Q: The target is a DUF2750 domain-containing protein from a Porticoccaceae bacterium, possibly just one domain of it, and the binder is a nanobody.

Target sequence: MELLSDSFQENLDRLIVESLQLGCVWGLRDKSNNWAMVPSSLNNDIDVIPLWSAQKLASAVCNGQWNIYTPVAIDIEEFMDDWLPGMHSDLLLVGVNWNIDLQGEEIEPLDLLEEFEDELE

Starting nanobody: QVKLQESGGGLVQPGGSLRLSCASSVPVRDFRLMGWYRQAPGKQRELVAGIYRIGILNYADSVKGRFTISRDDAKNTVFLQMNSLTTEDTAVYYCNAQLIEGNTITDYWGQGTQVTVSS

Here is the predicted structure of the unmutated complex.
């Protein structure tokens, strides 16, 4: 598993391709089973749920104030069928393969769903 | 005509617990996000806890592990269980609910309930 790129497009492509290959995406949960999220850098009224294409990428951010989180897999069919439409309905965003400094881009859930669907054609 | 009614505030000693309730005049499942904010004297109002319609939870770092938000669709109510209270939790607690109306997010607020943590 190679280190993340500085390129948003490359990290997005990894999220799509690797998650389909592995059958899941990875989020972070604390001991109370809450998912990690932060306010969007573009609109503080909207939350972003960061997600990773591999467990090791998600584990790499579980330090400092985020040492309370543990990587948790979300099944890829559940993600595409339930999470992305539900997140869209609730105006939540996806953080795409954020690096160890929690830096990365945000994407709208239905745009991400379209990318997944395009890859499966 | 969204109306939110808080209850359950009061005076409690440090280390104690309180349970806040927020009853809604409309079904709680209609809101994008429901939750609790608090404002201490001289401070800005801050998020305490929220619950999205799809069930995802959001807590302020200062309350994680001590506070629990929950939603009861049948009772049309959102709850905040507050444990291990400290004097820093003293504030007016406001219920908040958000609807998506057209292109905007509209906030509705309760009147607030005072929580005072004091010896």
């Amino acid at each position: 598993m190679e280190l993340l790129s500085d390129s948003f497009q490359e990290n997005l492509d990894r999220l799509i391709v690797e998650s389909l290959q592995l059958g899941c995406v990875w989020g972070l949960r604390d001991k109370s089973n809450n998912w990690a999220m932060v306010p969007s850098s573009l609109n503080n009224d909207i939350d972003v749920i960061p997600l990773w294409s591999a467990q090791k990428l998600a584990s790499a951010v579980c330090n400092g104030q985020w040492n309370i989180y543990t990587p948790v897999a979300i099944d890829i069919e559940e993600f595409m069928d339930d999470w992305l439409p539900g997140m869209h309905s609730d105006l939540l965003l996806v953080g795409v393969n954020w690096n160890i400094d929690l830096q990365g881009e945000e994407i709208e859930p239905l745009d991400l769903l379209e990318e997944f669907e395009d890859e499966l054609e | 005509q969204v109306k939110l009614q808080e209850s359950g505030g009061g005076l409690v000693q440090p280390g104690g617990s309180l349970r806040l309730s927020c009853a809604s005049s409309v079904p709680v499942r209609d809101f994008r996000l429901m939750g609790w904010y608090r404002q201490a004297p001289g401070k800005q109002r801050e998020l305490v806890a929220g619950i999205y319609r799809i069930g995802i939870l959001n807590y302020a770092d200062s309350v994680k592990g001590r506070f629990t938000i929950s939603r009861d669709d049948a009772k049309n109510t959102v709850f905040l269980q507050m444990n291990s209270l400290t004097t820093e939790d003293t504030a007016v607690y406001y219920c908040n609910a958000q609807l998506i109306e057209g292109n905007t997010i509209t906030d509705y607020w309760g009147q607030g309930t005072q929580v005072t943590v004091s010896s």

Where is the site?

A: It spans the target's helical W83, G86, M87, S89 and D90, strand residues D47, I49 and Y69, and loop residues N34, W35, M37, D45, I46, L91 and L92. Numbering is sequential along each chain, with no antibody scheme. All structures and effects on binding here are computed, so they are plausible estimates rather than measurements.

Q: Each step alters the nanobody and is compared with the best design so far. What does I54T in CDR2 do?

A: It is predicted to be deleterious. I54 rests against target G86, M87 and D90, and its backbone hydrogen-bonds to D90. With threonine, the complex has no reliable placement. A smaller, polar side chain probably covers this helical surface poorly.

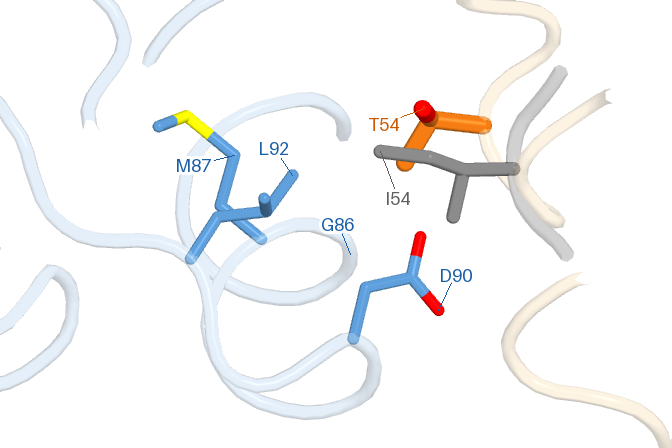
I54T beside target G86, M87, D90 and L92, with the old side chain gray, the new one orange and target residues blue. Throughout, dashed lines are the polar contacts of just the one model drawn; the text goes by what most predictions agree on, which may be fewer bonds.

Q: And I56M, in the same loop?

A: Expect a weaker binder. I56 lies against target W35 and W83, whereas the methionine variant cannot be positioned with confidence. Both side chains are nonpolar, so the tryptophans may prefer a compact, branched partner.

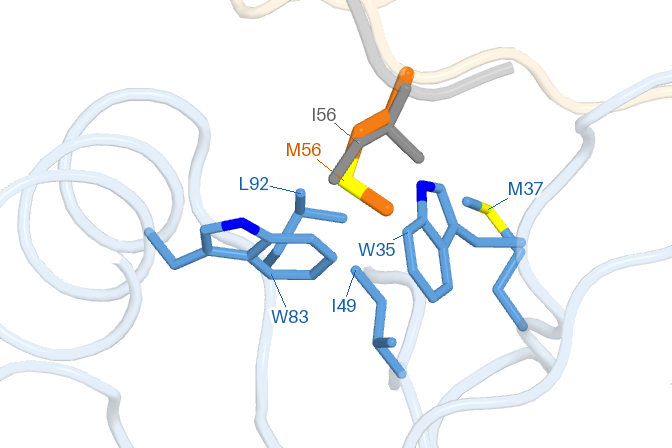
I56M with target W35, M37, I49, W83 and L92.

Q: What about I100T in CDR3?

A: The swap is predicted to be neutral and is not kept. Threonine touches target L91 as isoleucine does, suggesting that this contact tolerates a smaller, more polar residue.

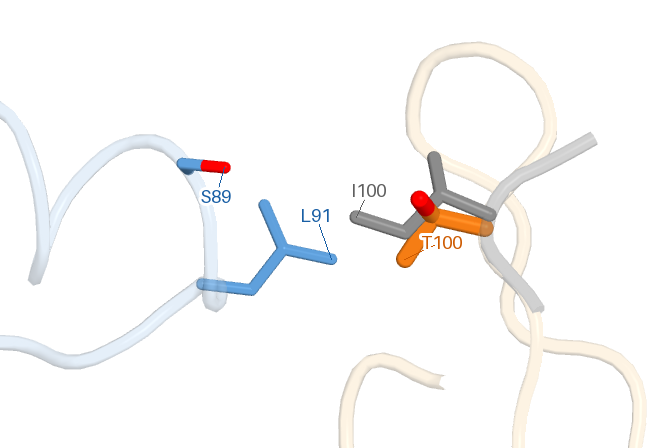
I100T near target S89 and L91.

Q: How does R32L in CDR1 fare?

A: It is predicted to be deleterious. R32 leans on target D90 and L91 and hydrogen-bonds to their backbone. Leucine's side chain cannot make those bonds, which may be why the binding mode becomes uncertain.

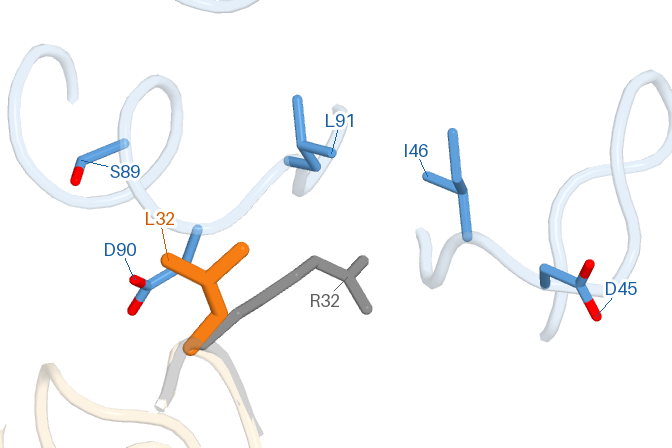
R32L overlaid on the earlier pose, with target D45, I46, S89, D90 and L91.

Q: Back in CDR2, what follows from N58S?

A: A weaker binder is expected. N58 sits against target M37, and the serine variant finds no convincing fit. Serine may be too short to maintain that contact.

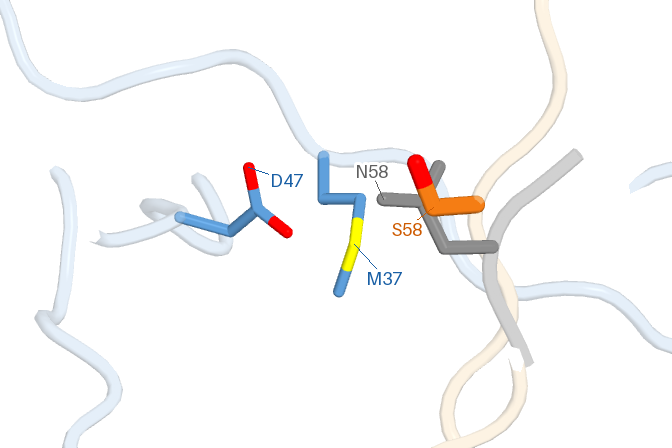
N58S facing target M37 and D47.

Q: Suppose Y52R in CDR2 is paired with I100G in CDR3?

A: The pair is predicted to be deleterious. Y52 nestles against target M37, D90 and L92 and hydrogen-bonds to D47, while the nanobody's I100 meets target L91. Removing both the ring and the isoleucine side chain leaves no dependable pose, and their effects cannot be separated.

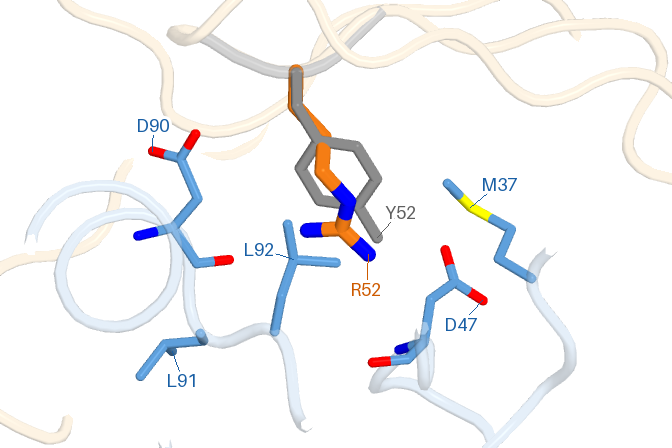
Y52R overlaid on the earlier pose, with target M37, D47, D90, L91 and L92.

Q: What about Y52W alone?

A: This variant is expected to be a weaker binder, and its placement is unresolved. Tryptophan is aromatic but bulkier, so it may fit poorly among target M37, D90 and L92. It also lacks tyrosine's hydroxyl for target D47.

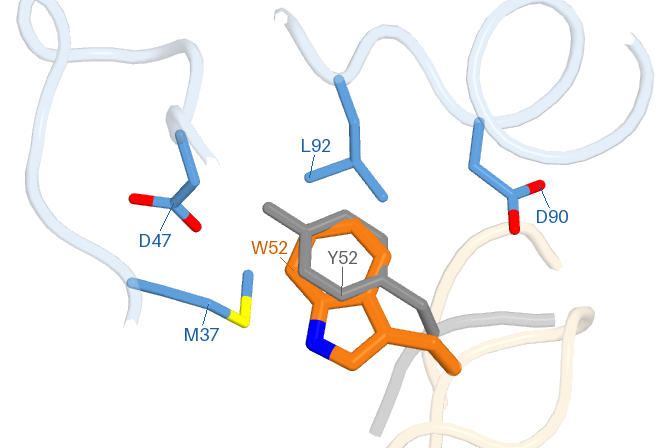
Y52W among target M37, D47, D90 and L92.

Q: And Y52L?

A: Leucine is predicted to be deleterious, again with no trustworthy pose. It has neither a flat ring nor a polar tip for target D47, so nonpolar character alone seems insufficient.

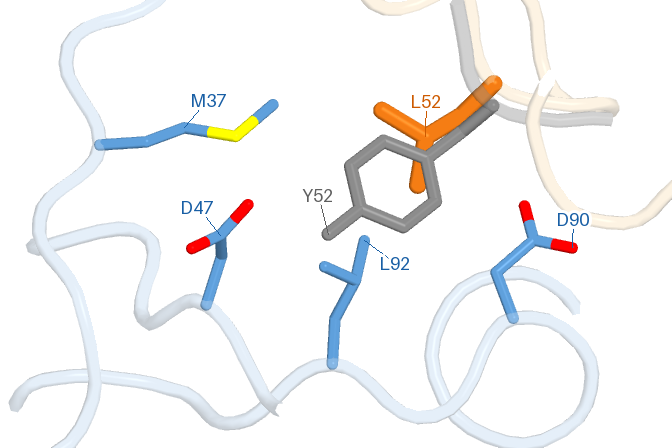
Y52L with target M37, D47, D90 and L92.

Q: How do Y52S and Y59H, both in CDR2, do together?

A: They are expected to give a weaker binder, with no clear docking arrangement. Serine's hydroxyl probably falls short of target D47, and histidine replaces the ring that rests on target N34. Either swap could be responsible.

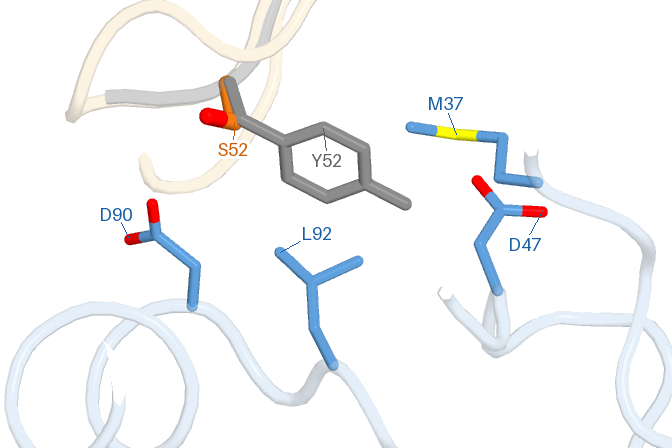
Y52S overlaid on the earlier pose, with target M37, D47, D90 and L92.

Q: What happens with R32G in CDR1 plus R53K in CDR2?

A: The combination is predicted to be deleterious. Glycine removes the side chain that bonds to the backbone of target D90 and L91. Lysine keeps the charge of R53, which hydrogen-bonds to target S89 and forms a salt bridge with D90. The resulting pose is uncertain, and neither swap can be singled out.

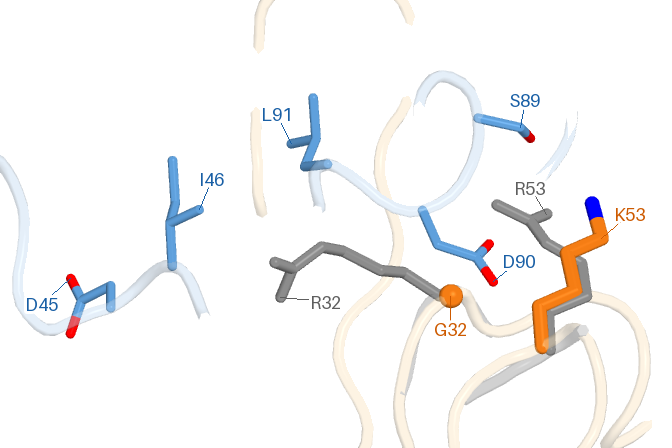
R32G and R53K overlaid on the earlier pose, with target D45, I46, S89, D90 and L91.

Q: What does I56E do?

A: A weaker binder is expected, and no firm placement emerges. Glutamate brings a charge to the spot between target W35 and W83, where shedding its water is probably costly.

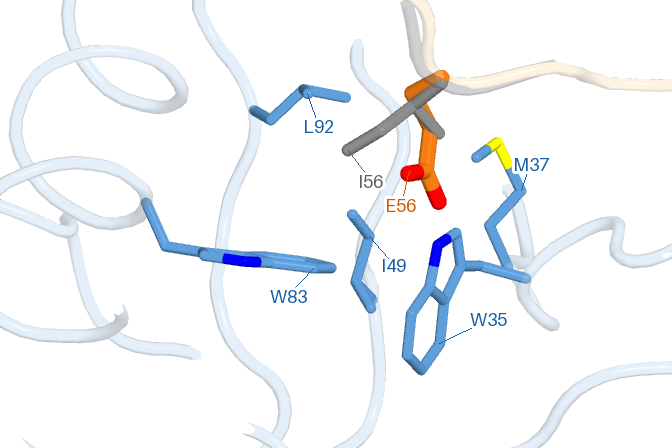
I56E overlaid on the earlier pose, with target W35, M37, I49, W83 and L92.

Q: And R32F?

A: It is predicted to be deleterious, leaving the complex ill-defined. Phenylalanine offers bulk but cannot hydrogen-bond to the backbone of target D90 and L91. Together with the leucine result, this suggests that arginine's polar end matters.

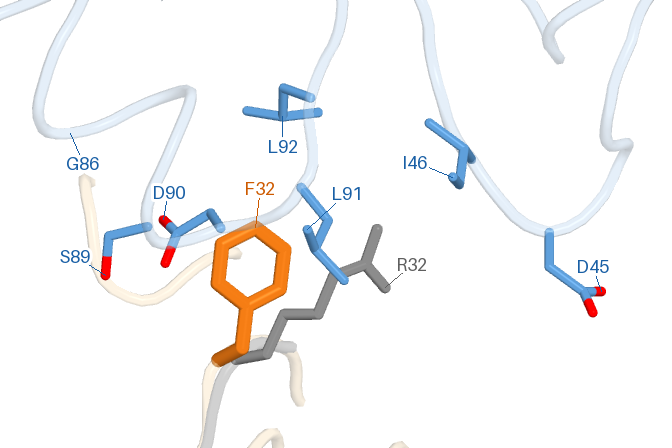
R32F overlaid on the earlier pose, with target D45, I46, G86, S89, D90, L91 and L92.

Q: What about R53G by itself?

A: It is predicted to be beneficial and becomes the best design so far. The hydrogen bonds to target S89 and the salt bridge with D90 disappear, leaving the bond from the nanobody's backbone to D90. The contacts do not explain the gain, though glycine might let CDR2 settle with less strain.

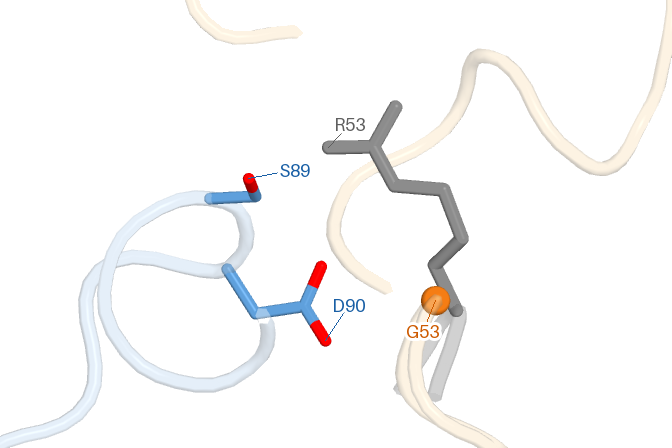
R53G beside target S89 and D90.

Q: With G53 in place, how does Y52F fare?

A: It is expected to be a weaker binder, so tyrosine stays. Phenylalanine still lies against target M37, D90 and L92, but the hydrogen bond to D47 is gone. Since only the hydroxyl differs, that bond probably accounts for the loss.

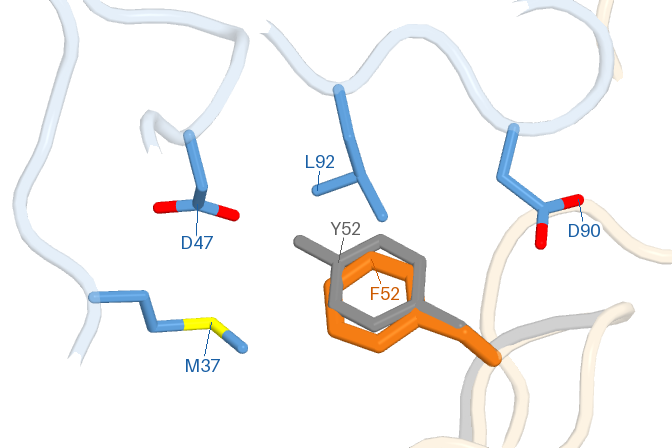
Y52F among target M37, D47, D90 and L92.

Q: What does I56L bring?

A: The swap is predicted to be beneficial and is carried forward. Leucine keeps contact with target W35 and W83 and also reaches I49, while the nanobody's N58 gains a hydrogen bond to target D47. Given the methionine and glutamate results, this patch seems to favor a branched hydrocarbon, with leucine's branching fitting better than isoleucine's.

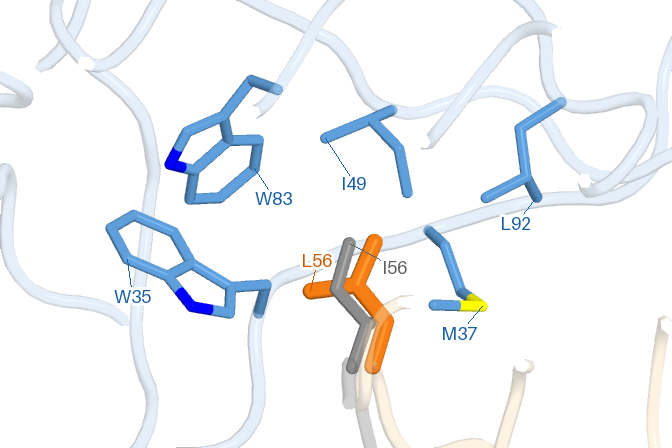
I56L with target W35, M37, I49, W83 and L92.

Q: And I54M on top of that?

A: A stronger binder is expected, so methionine is kept. It preserves the contacts with target G86, M87 and D90, including its own backbone bond to D90, and extends to W83. The longer nonpolar chain plausibly covers more of the helix. The nanobody's L56 loses touch with target I49, so that contact appears dispensable.

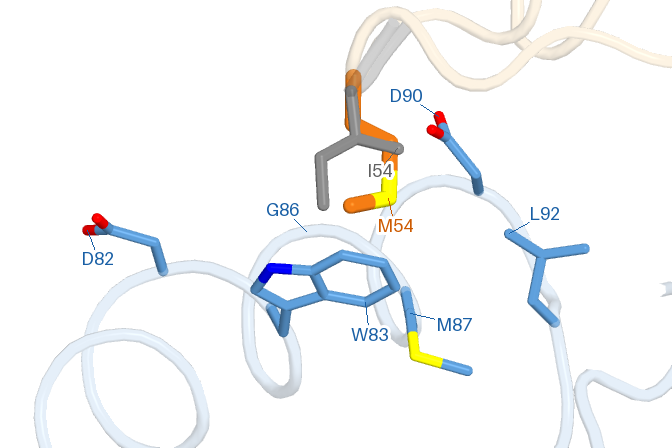
I54M alongside target D82, W83, G86, M87, D90 and L92.

Q: What about L57K and N58K together in CDR2?

A: The pair is predicted to be beneficial, and both are kept. K58 still rests on target M37 and replaces asparagine's hydrogen bond to D47 with a salt bridge. L57 only grazes target N34, W35 and M37, and K57 just brushes N34 and M37. Framework residue K64 of the nanobody loses its hydrogen bond to target Y69. The salt bridge is a plausible source of the gain, but neither swap is tested alone.

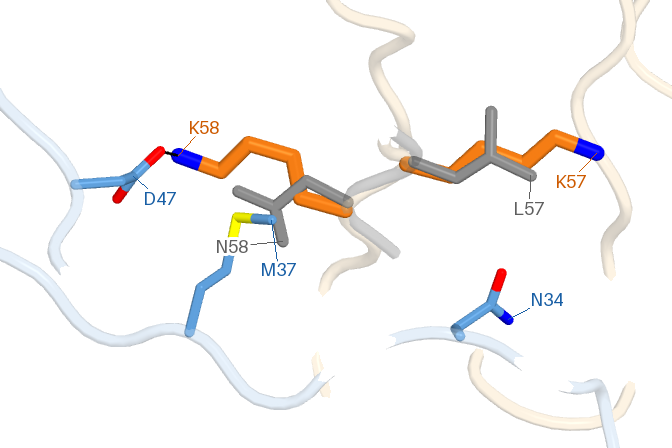
L57K and N58K near target N34, M37 and D47.

Q: Which design is best overall?

A: The one carrying R53G, I54M, I56L, L57K and N58K, all in CDR2. It is expected to be a far stronger binder than the start, and its interface is predicted with confidence.

Final nanobody: QVKLQESGGGLVQPGGSLRLSCASSVPVRDFRLMGWYRQAPGKQRELVAGIYGMGLKKYADSVKGRFTISRDDAKNTVFLQMNSLTTEDTAVYYCNAQLIEGNTITDYWGQGTQVTVSS

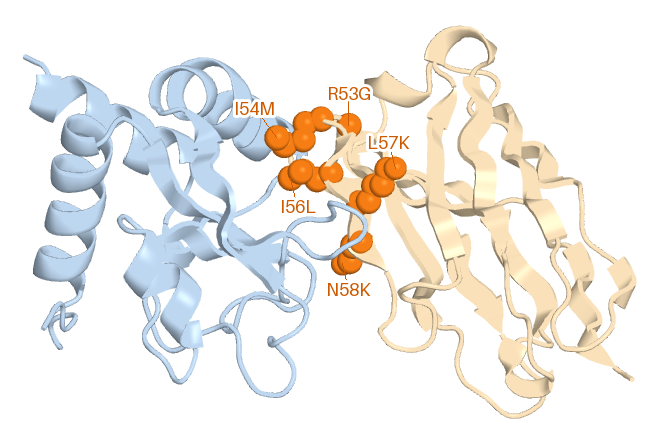
The final complex, with the target pale blue, the nanobody pale orange and side chains that differ from the start as orange spheres.

Q: What does this target want from a binder?

A: The predictions favor an interface carried by CDR2 and supported by CDR1. The nanobody's R32 hydrogen-bonds to the target backbone at D90 and L91, and in the final design at D45 too. Y52 supplies both a ring for target M37 and L92 and a hydroxyl for D47.

Further along CDR2, they favor glycine at 53 and a long nonpolar methionine at 54, both offering backbone bonds to target D90. Leucine at 56 suits the target's tryptophans. Lysine at 58 complements target D47, though its predicted benefit is seen only alongside K57. In CDR3, I100 and I105 touch target L91, and position 100 tolerates threonine.

The predictions argue against nonpolar replacements for R32, any of the tested substitutes for Y52, small polar residues at 54 or 58, and methionine or glutamate at 56.